The target was the LpqV protein from Mycobacteriaceae.

Target sequence: MTTAVGAPAESTEDDYFQACMAARTWMEQRGDDLRVQIEPYLAMVQSTQSAGPATFGAPWSELSAGQQSAVIVAVEAAADRMCG

Starting nanobody, numbered sequentially along the chain: QVQLVESGGGLVQAGGTLKLSCAASGSIPIFIAMAWYRQAPGKQRELVASINRNDEIHYADSVKGRFTISKDNAENTLYLRMNSLKPEDTAVYYCKALDFAGRRVDPYWGQGTQVTVSS

Predicted starting complex, target first:
Amino acid sequence: MTTAVGAPAESTEDDYFQACMAARTWMEQRGDDLRVQIEPYLAMVQSTQSAGPATFGAPWSELSAGQQSAVIVAVEAAADRMCG
Amino acid sequence: QVQLVESGGGLVQAGGTLKLSCAASGSIPIFIAMAWYRQAPGKQRELVASINRNDEIHYADSVKGRFTISKDNAENTLYLRMNSLKPEDTAVYYCKALDFAGRRVDPYWGQGTQVTVSS
């Protein structure tokens, strides 16, 4: 599931910013309403298991629960353009 | 601890103007971003406007050209000036601030202020 992890969000500020901007960039390429892109984006990063900035340099499955929560928080913030 | 308190809501006729304030108190960090959201009865909460630490601003399409977000860093206050109000703007308006303290991501929410726009 793409939007629910039961742990407090934990990341560095730089990791948050990088994940948020990666999500925002992806969403902006796909349309004007970024909020509709949250679930597709999260499904993609969870399934592809890439080790890029979107998931703190590690595949989704290797993140701690706190890191997974932080990615979700960052992606939701990206849809509202609140990366910083 | 940070507390956000909204004010400035009320009853206004369509076409009118209101200015909302969101005062931050307590141990105030430099917030990453701040935003106004609104929620009408029976509807999902929606973004109205956001302002980032670097002063980048975004507005929802439904309010673009009518609402203006701004902040006063010296007073730790976020503002929303709402012009040309319509009945569909009726909602509880919430302030949100996003802070990054150490290894935690902490959103802060106000309690909300009611805006009612009569036809």

All structures and binding outcomes described here were computed predictions, not measurements.

## Round 1: R53→S

The first change was R53→S in the binder's CDR2, where the arginine formed a salt bridge with E13 on a target helix. For binding to the target, R53→S was predicted to be detrimental. The serine only grazed target G84, and the likely cost was the lost charge pair. Binder N52 also stopped packing against target M82. The starting design remained the current lead.

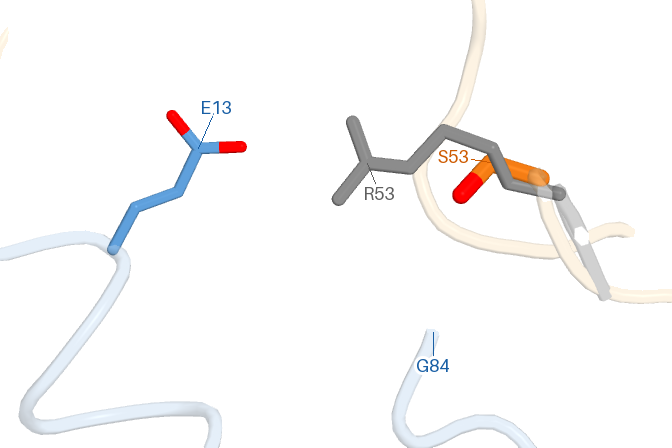
R53→S with target E13 and G84, showing the old side chain in gray, the new one in orange and target residues in blue. Each close-up shows one of several predicted models, with close polar atoms joined by dashes; some don't hold up in repeat predictions, and the text doesn't count them.

## Round 2: R53→T

R53→T replaced the same partner of target E13 with threonine. For this variant, the interface was predicted to bind worse than that of the current lead. T53 made only marginal contact with target G84, and its extra methyl group, compared with serine, apparently could not replace the reach and charge of arginine.

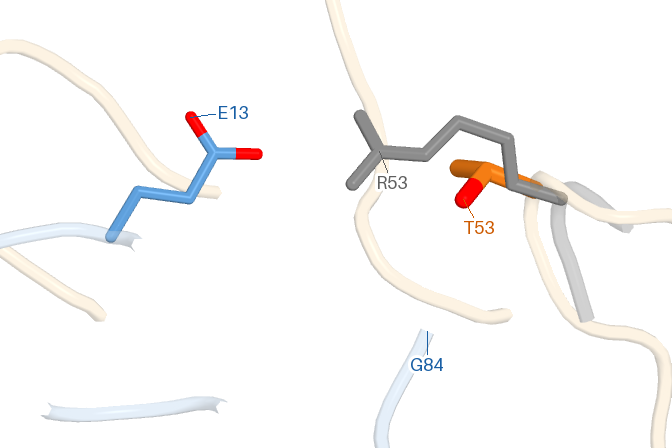
R53→T with target E13 and G84.

## Round 3: I30→T

I30→T altered a CDR1 residue that had no consistent contact with the target. Bearing this substitution, the binder was expected to bind with about the same strength, and the change was not kept. T30 had no lasting contact either, which probably explained the indifference. Binder N52 lost its packing against target M82 at no evident cost.

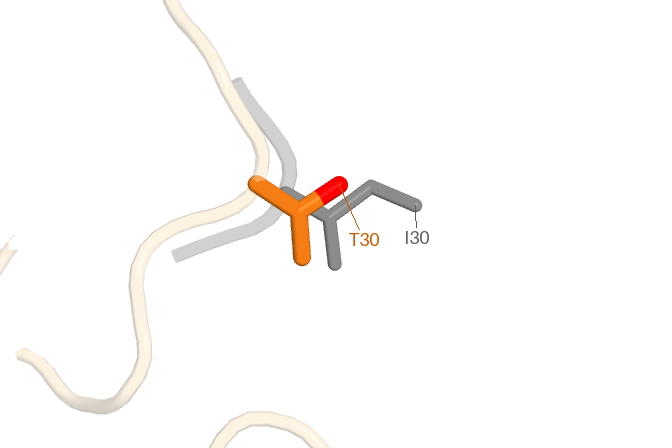
I30→T, with no target residue near enough to be drawn.

## Round 4: S50→N

S50→N enlarged a CDR2 serine that was hydrogen-bonded to the backbone of target D80. For predicted binding, the change was strongly detrimental, and it was discarded. The variant could not be placed reliably on the target, so its contacts were unknown. Plausibly, the longer amide did not fit where a small hydroxyl had approached the target's main chain.

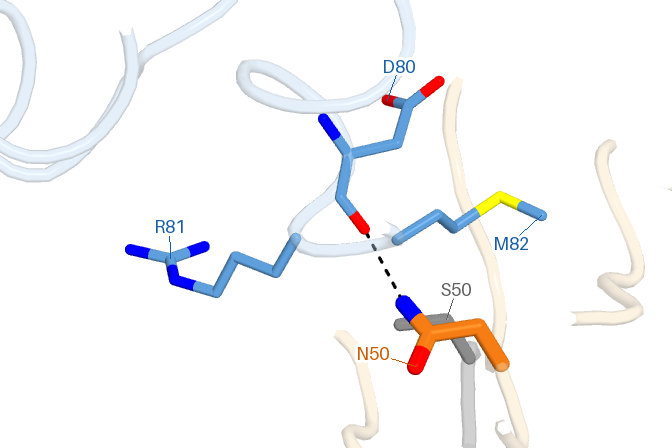
S50→N with target D80, R81 and M82.

## Round 5: L98→Y

L98→Y put an aromatic ring in place of a CDR3 leucine that lay against target Y16. The modelled interface of this variant bound far worse, and the current lead stood. No dependable arrangement of the complex emerged. Tyrosine is larger, more rigid and more polar than leucine, and it may have crowded the space beside Y16.

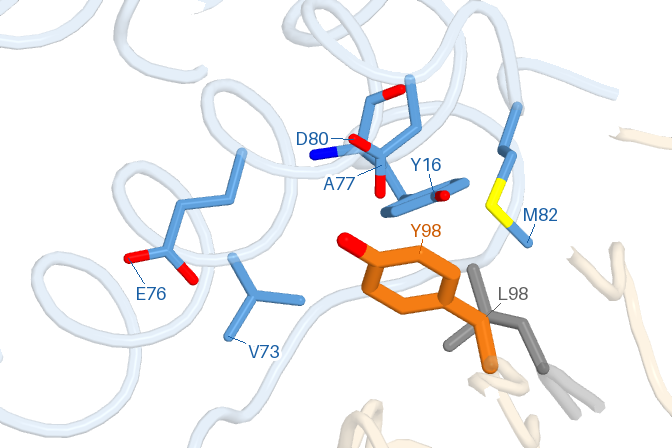
L98→Y with target Y16, V73, E76, A77, D80 and M82.

## Round 6: R53→N

R53→N exchanged the arginine paired with target E13 for a neutral amide. With this substitution, the binder was predicted to bind less strongly, so arginine stayed. N53 merely brushed target G84. Although asparagine can donate hydrogen bonds to a carboxylate, it seemed too short to engage E13 from here.

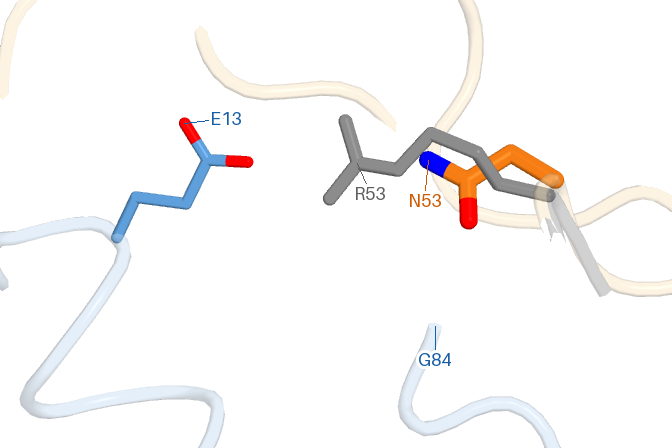
R53→N with target E13 and G84.

## Round 7: R53→V

R53→V placed a branched hydrocarbon at the site of the salt bridge to target E13. The change was computed to be highly detrimental to binding and was dropped. The binder took up no trustworthy position on the target. Valine removed the charge and, unlike the polar replacements, offered no side-chain hydrogen bonding, which might account for the larger loss.

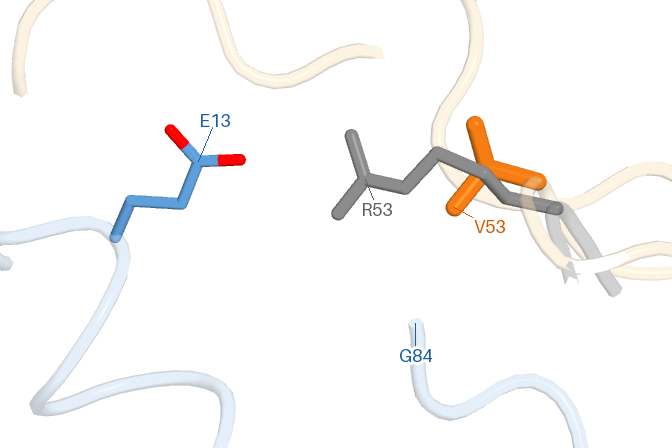
R53→V with target E13 and G84.

## Round 8: I32→T and L98→I

I32→T in CDR1 and L98→I in CDR3 altered two residues that both rested against target Y16. For the double variant, the interface was predicted to bind far worse, and the starting design remained the current lead. The geometry of the complex was too uncertain to interpret. Nonpolar packing around Y16 may have suffered, but the loss could not be assigned to either change alone.

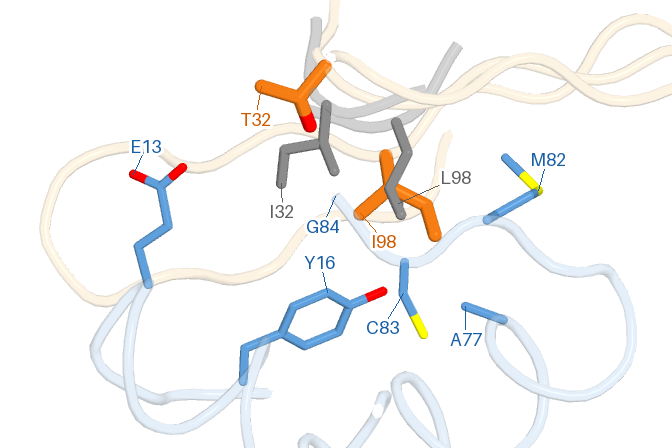
I32→T and L98→I with target E13, Y16, A77, M82, C83 and G84.

## Round 9: S50→D

S50→D introduced a carboxylate where the binder's serine had bonded to the backbone of target D80. Bearing it, the binder was expected to bind much less strongly, and serine was retained. No reliable binding mode was found. Repulsion from D80 was possible, but neutral asparagine had also fared badly, so added bulk or the missing hydroxyl was the simpler explanation.

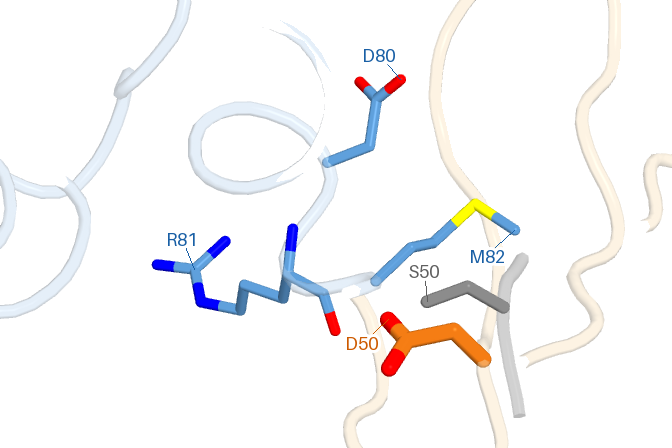
S50→D with target D80, R81 and M82.

## Round 10: P107→L

P107→L changed a CDR3 proline that made no persistent contact with the target. For binding, P107→L was predicted to be beneficial, and this variant became the current lead. L107 lightly touched V73 on a target helix, while binder I32 shifted its packing from target Y16 to E13. So faint a contact did not fully explain the gain. Freeing the backbone from the proline ring may also have let CDR3 settle more comfortably.

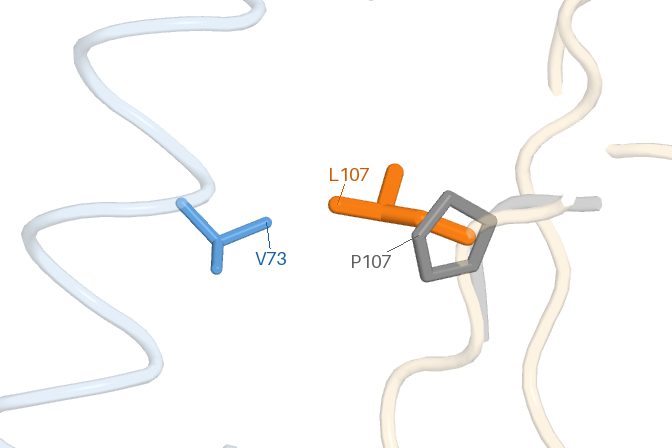
P107→L with target V73.

## Round 11: R53→S alongside L107

R53→S was made in the current lead, which now carried L107 and still paired R53 with target E13. The interface of this variant was modelled as binding far worse, and the change was rejected. The complex had no well-defined arrangement, suggesting that L107 had not made the salt bridge dispensable.

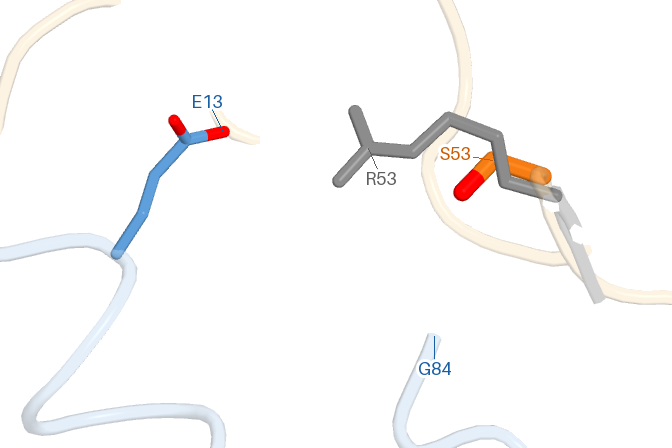
R53→S in the L107 design, with target E13 and G84.

## Round 12: R53→K and N54→L

R53→K and N54→L changed neighbors in CDR2, the first salt-bridged to target E13 and the second just grazing target G84. With both substitutions, the binder was predicted to bind much less strongly, and neither was carried forward.

K53 nevertheless kept the salt bridge, L54 packed against G84, and binder I32 regained contact with target Y16. Binder N52, however, lost its hydrogen bond to the backbone of target R81. That loss may have outweighed the added packing, although either change could have been responsible. Keeping the charge pair was evidently not enough.

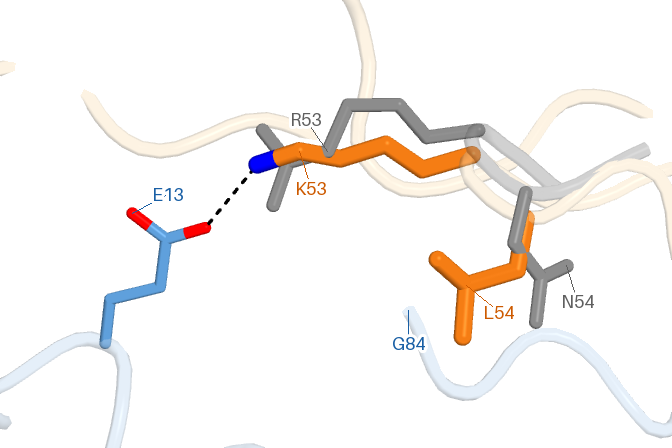
R53→K and N54→L with target E13 and G84.

## Round 13: I32→Q and G102→N

I32→Q replaced a CDR1 residue then lying against target E13, and G102→N replaced a CDR3 glycine with no regular target contact. For computed binding, the pair was severely detrimental, leaving the current lead unchanged. No contacts could be assigned with confidence. Glutamine might have disrupted packing, or the loop might have needed the flexibility of glycine, and this round could not separate the two.

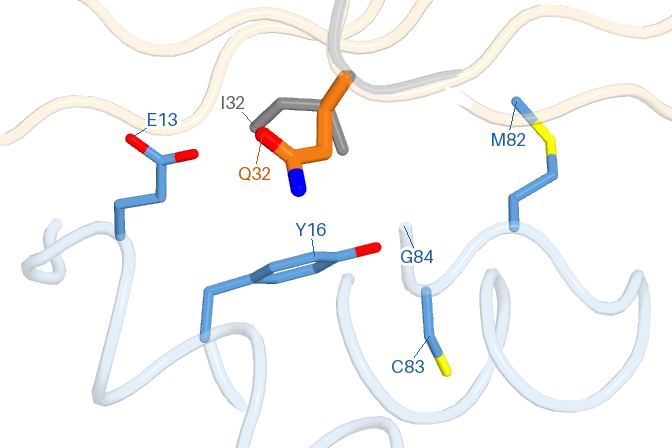
I32→Q with target E13, Y16, M82, C83 and G84.

## Round 14: V105→L

V105→L lengthened a CDR3 residue that, in the current lead, packed against target A9 and shared a main-chain hydrogen bond with it. For the V105→L variant, the interface was predicted to bind better, and it became the current lead, carrying both L105 and L107.

L105 kept both interactions with A9 and also reached target Y16 and V73. Elsewhere, binder F100 gained packing against target S11, while binder I32 lost its contact with target E13. The longer side chain probably helped by covering a nonpolar patch on the target's helices without disturbing the backbone pairing.

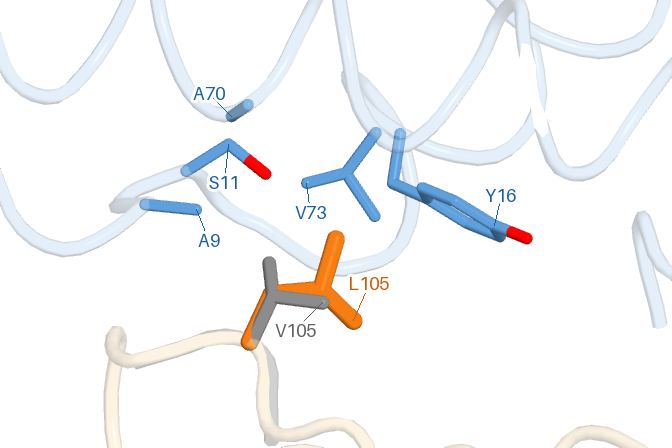
V105→L with target A9, S11, Y16, A70 and V73.

## Round 15: R53→S alongside L105 and L107

R53→S removed the partner of target E13 from the design bearing both new leucines. With this substitution, the binder was expected to bind far less strongly, and R53 was kept. Serine scarcely reached target G84, and binder N52 lost both its hydrogen bond to the target's R81 backbone and its packing against M82. The arginine therefore seemed to help position its CDR2 neighbor as well as supplying charge.

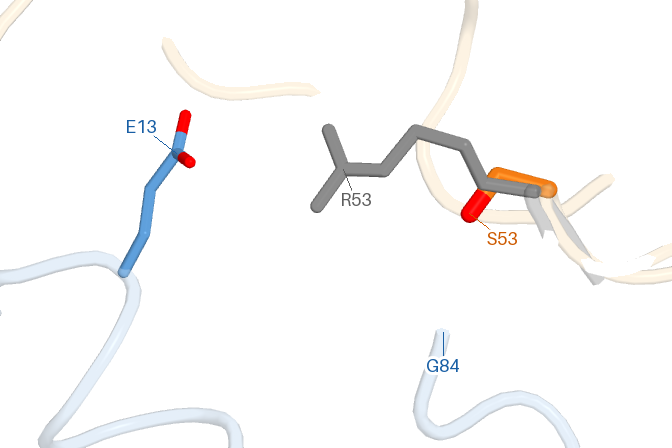
R53→S in the L105 and L107 design, with target E13 and G84.

## Round 16: L98→I and D99→N

L98→I and D99→N changed adjacent CDR3 residues. The leucine lay against target Y16, whereas the aspartate had no sustained target contact. For binding to the target, the pair was predicted to be beneficial, and it was carried into the current lead.

I98 packed against target M82 instead of Y16, and N99 still made no lasting contact. The different branching of isoleucine may have suited M82, or removing a negative charge may have helped the loop, but neither change was tested alone. L98→I had also been part of the large predicted loss in round 8, so that result probably reflected I32→T or the earlier CDR3 sequence.

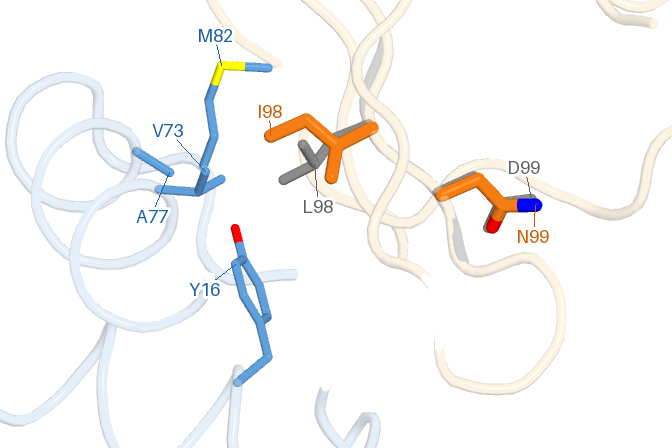
L98→I and D99→N with target Y16, V73, A77 and M82.

## What the predictions favored

The best design combined L98→I, D99→N, V105→L and P107→L. It was predicted to bind far better than the starting nanobody, and its interface was modelled with confidence.

Final sequence: QVQLVESGGGLVQAGGTLKLSCAASGSIPIFIAMAWYRQAPGKQRELVASINRNDEIHYADSVKGRFTISKDNAENTLYLRMNSLKPEDTAVYYCKAINFAGRRLDLYWGQGTQVTVSS

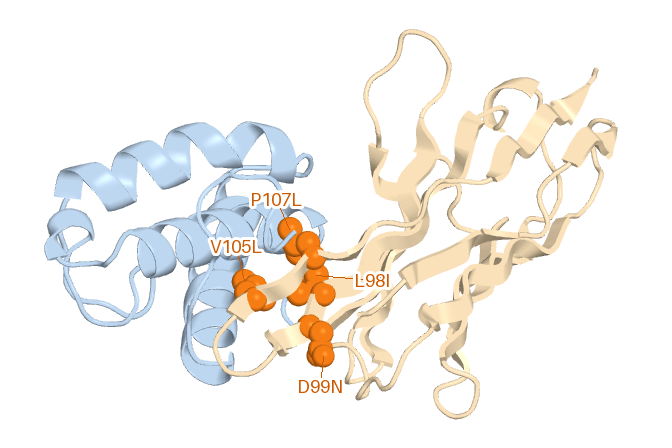
The final complex, with the target in pale blue, the binder in pale orange and side chains that differ from the start as orange spheres.

The predictions favored a binder that held the target's C-terminal stretch through closely fitted polar groups. Binder Y37 and S50 hydrogen-bonded to target D80, with binder L47 packed against it. Binder H58 bonded to target R81, and binder N52 to the backbone of R81 and G84. Target M82 was surrounded by binder A33, A35, N52, K96 and I98. Salt bridges joined binder R53 to target E13 and binder E56 to target R24. Many of these positions were never varied, so their importance was inferred from contacts alone.

In CDR3, the predictions favored nonpolar side chains of suitable size: leucines at 105 and 107 against target V73, with L105 and the binder's aromatic F100 covering target Y16. Main-chain hydrogen bonds tied binder R103 and L105 to target S11 and A9.

The predictions argued for keeping a small serine at 50, a long, positively charged arginine at 53 and an aliphatic side chain at 98. The choices to avoid were asparagine or aspartate at 50, short neutral residues at 53 and tyrosine at 98. Polar replacements of I32, along with R53→K, N54→L and G102→N, also called for caution, although each had been tried only as part of a pair.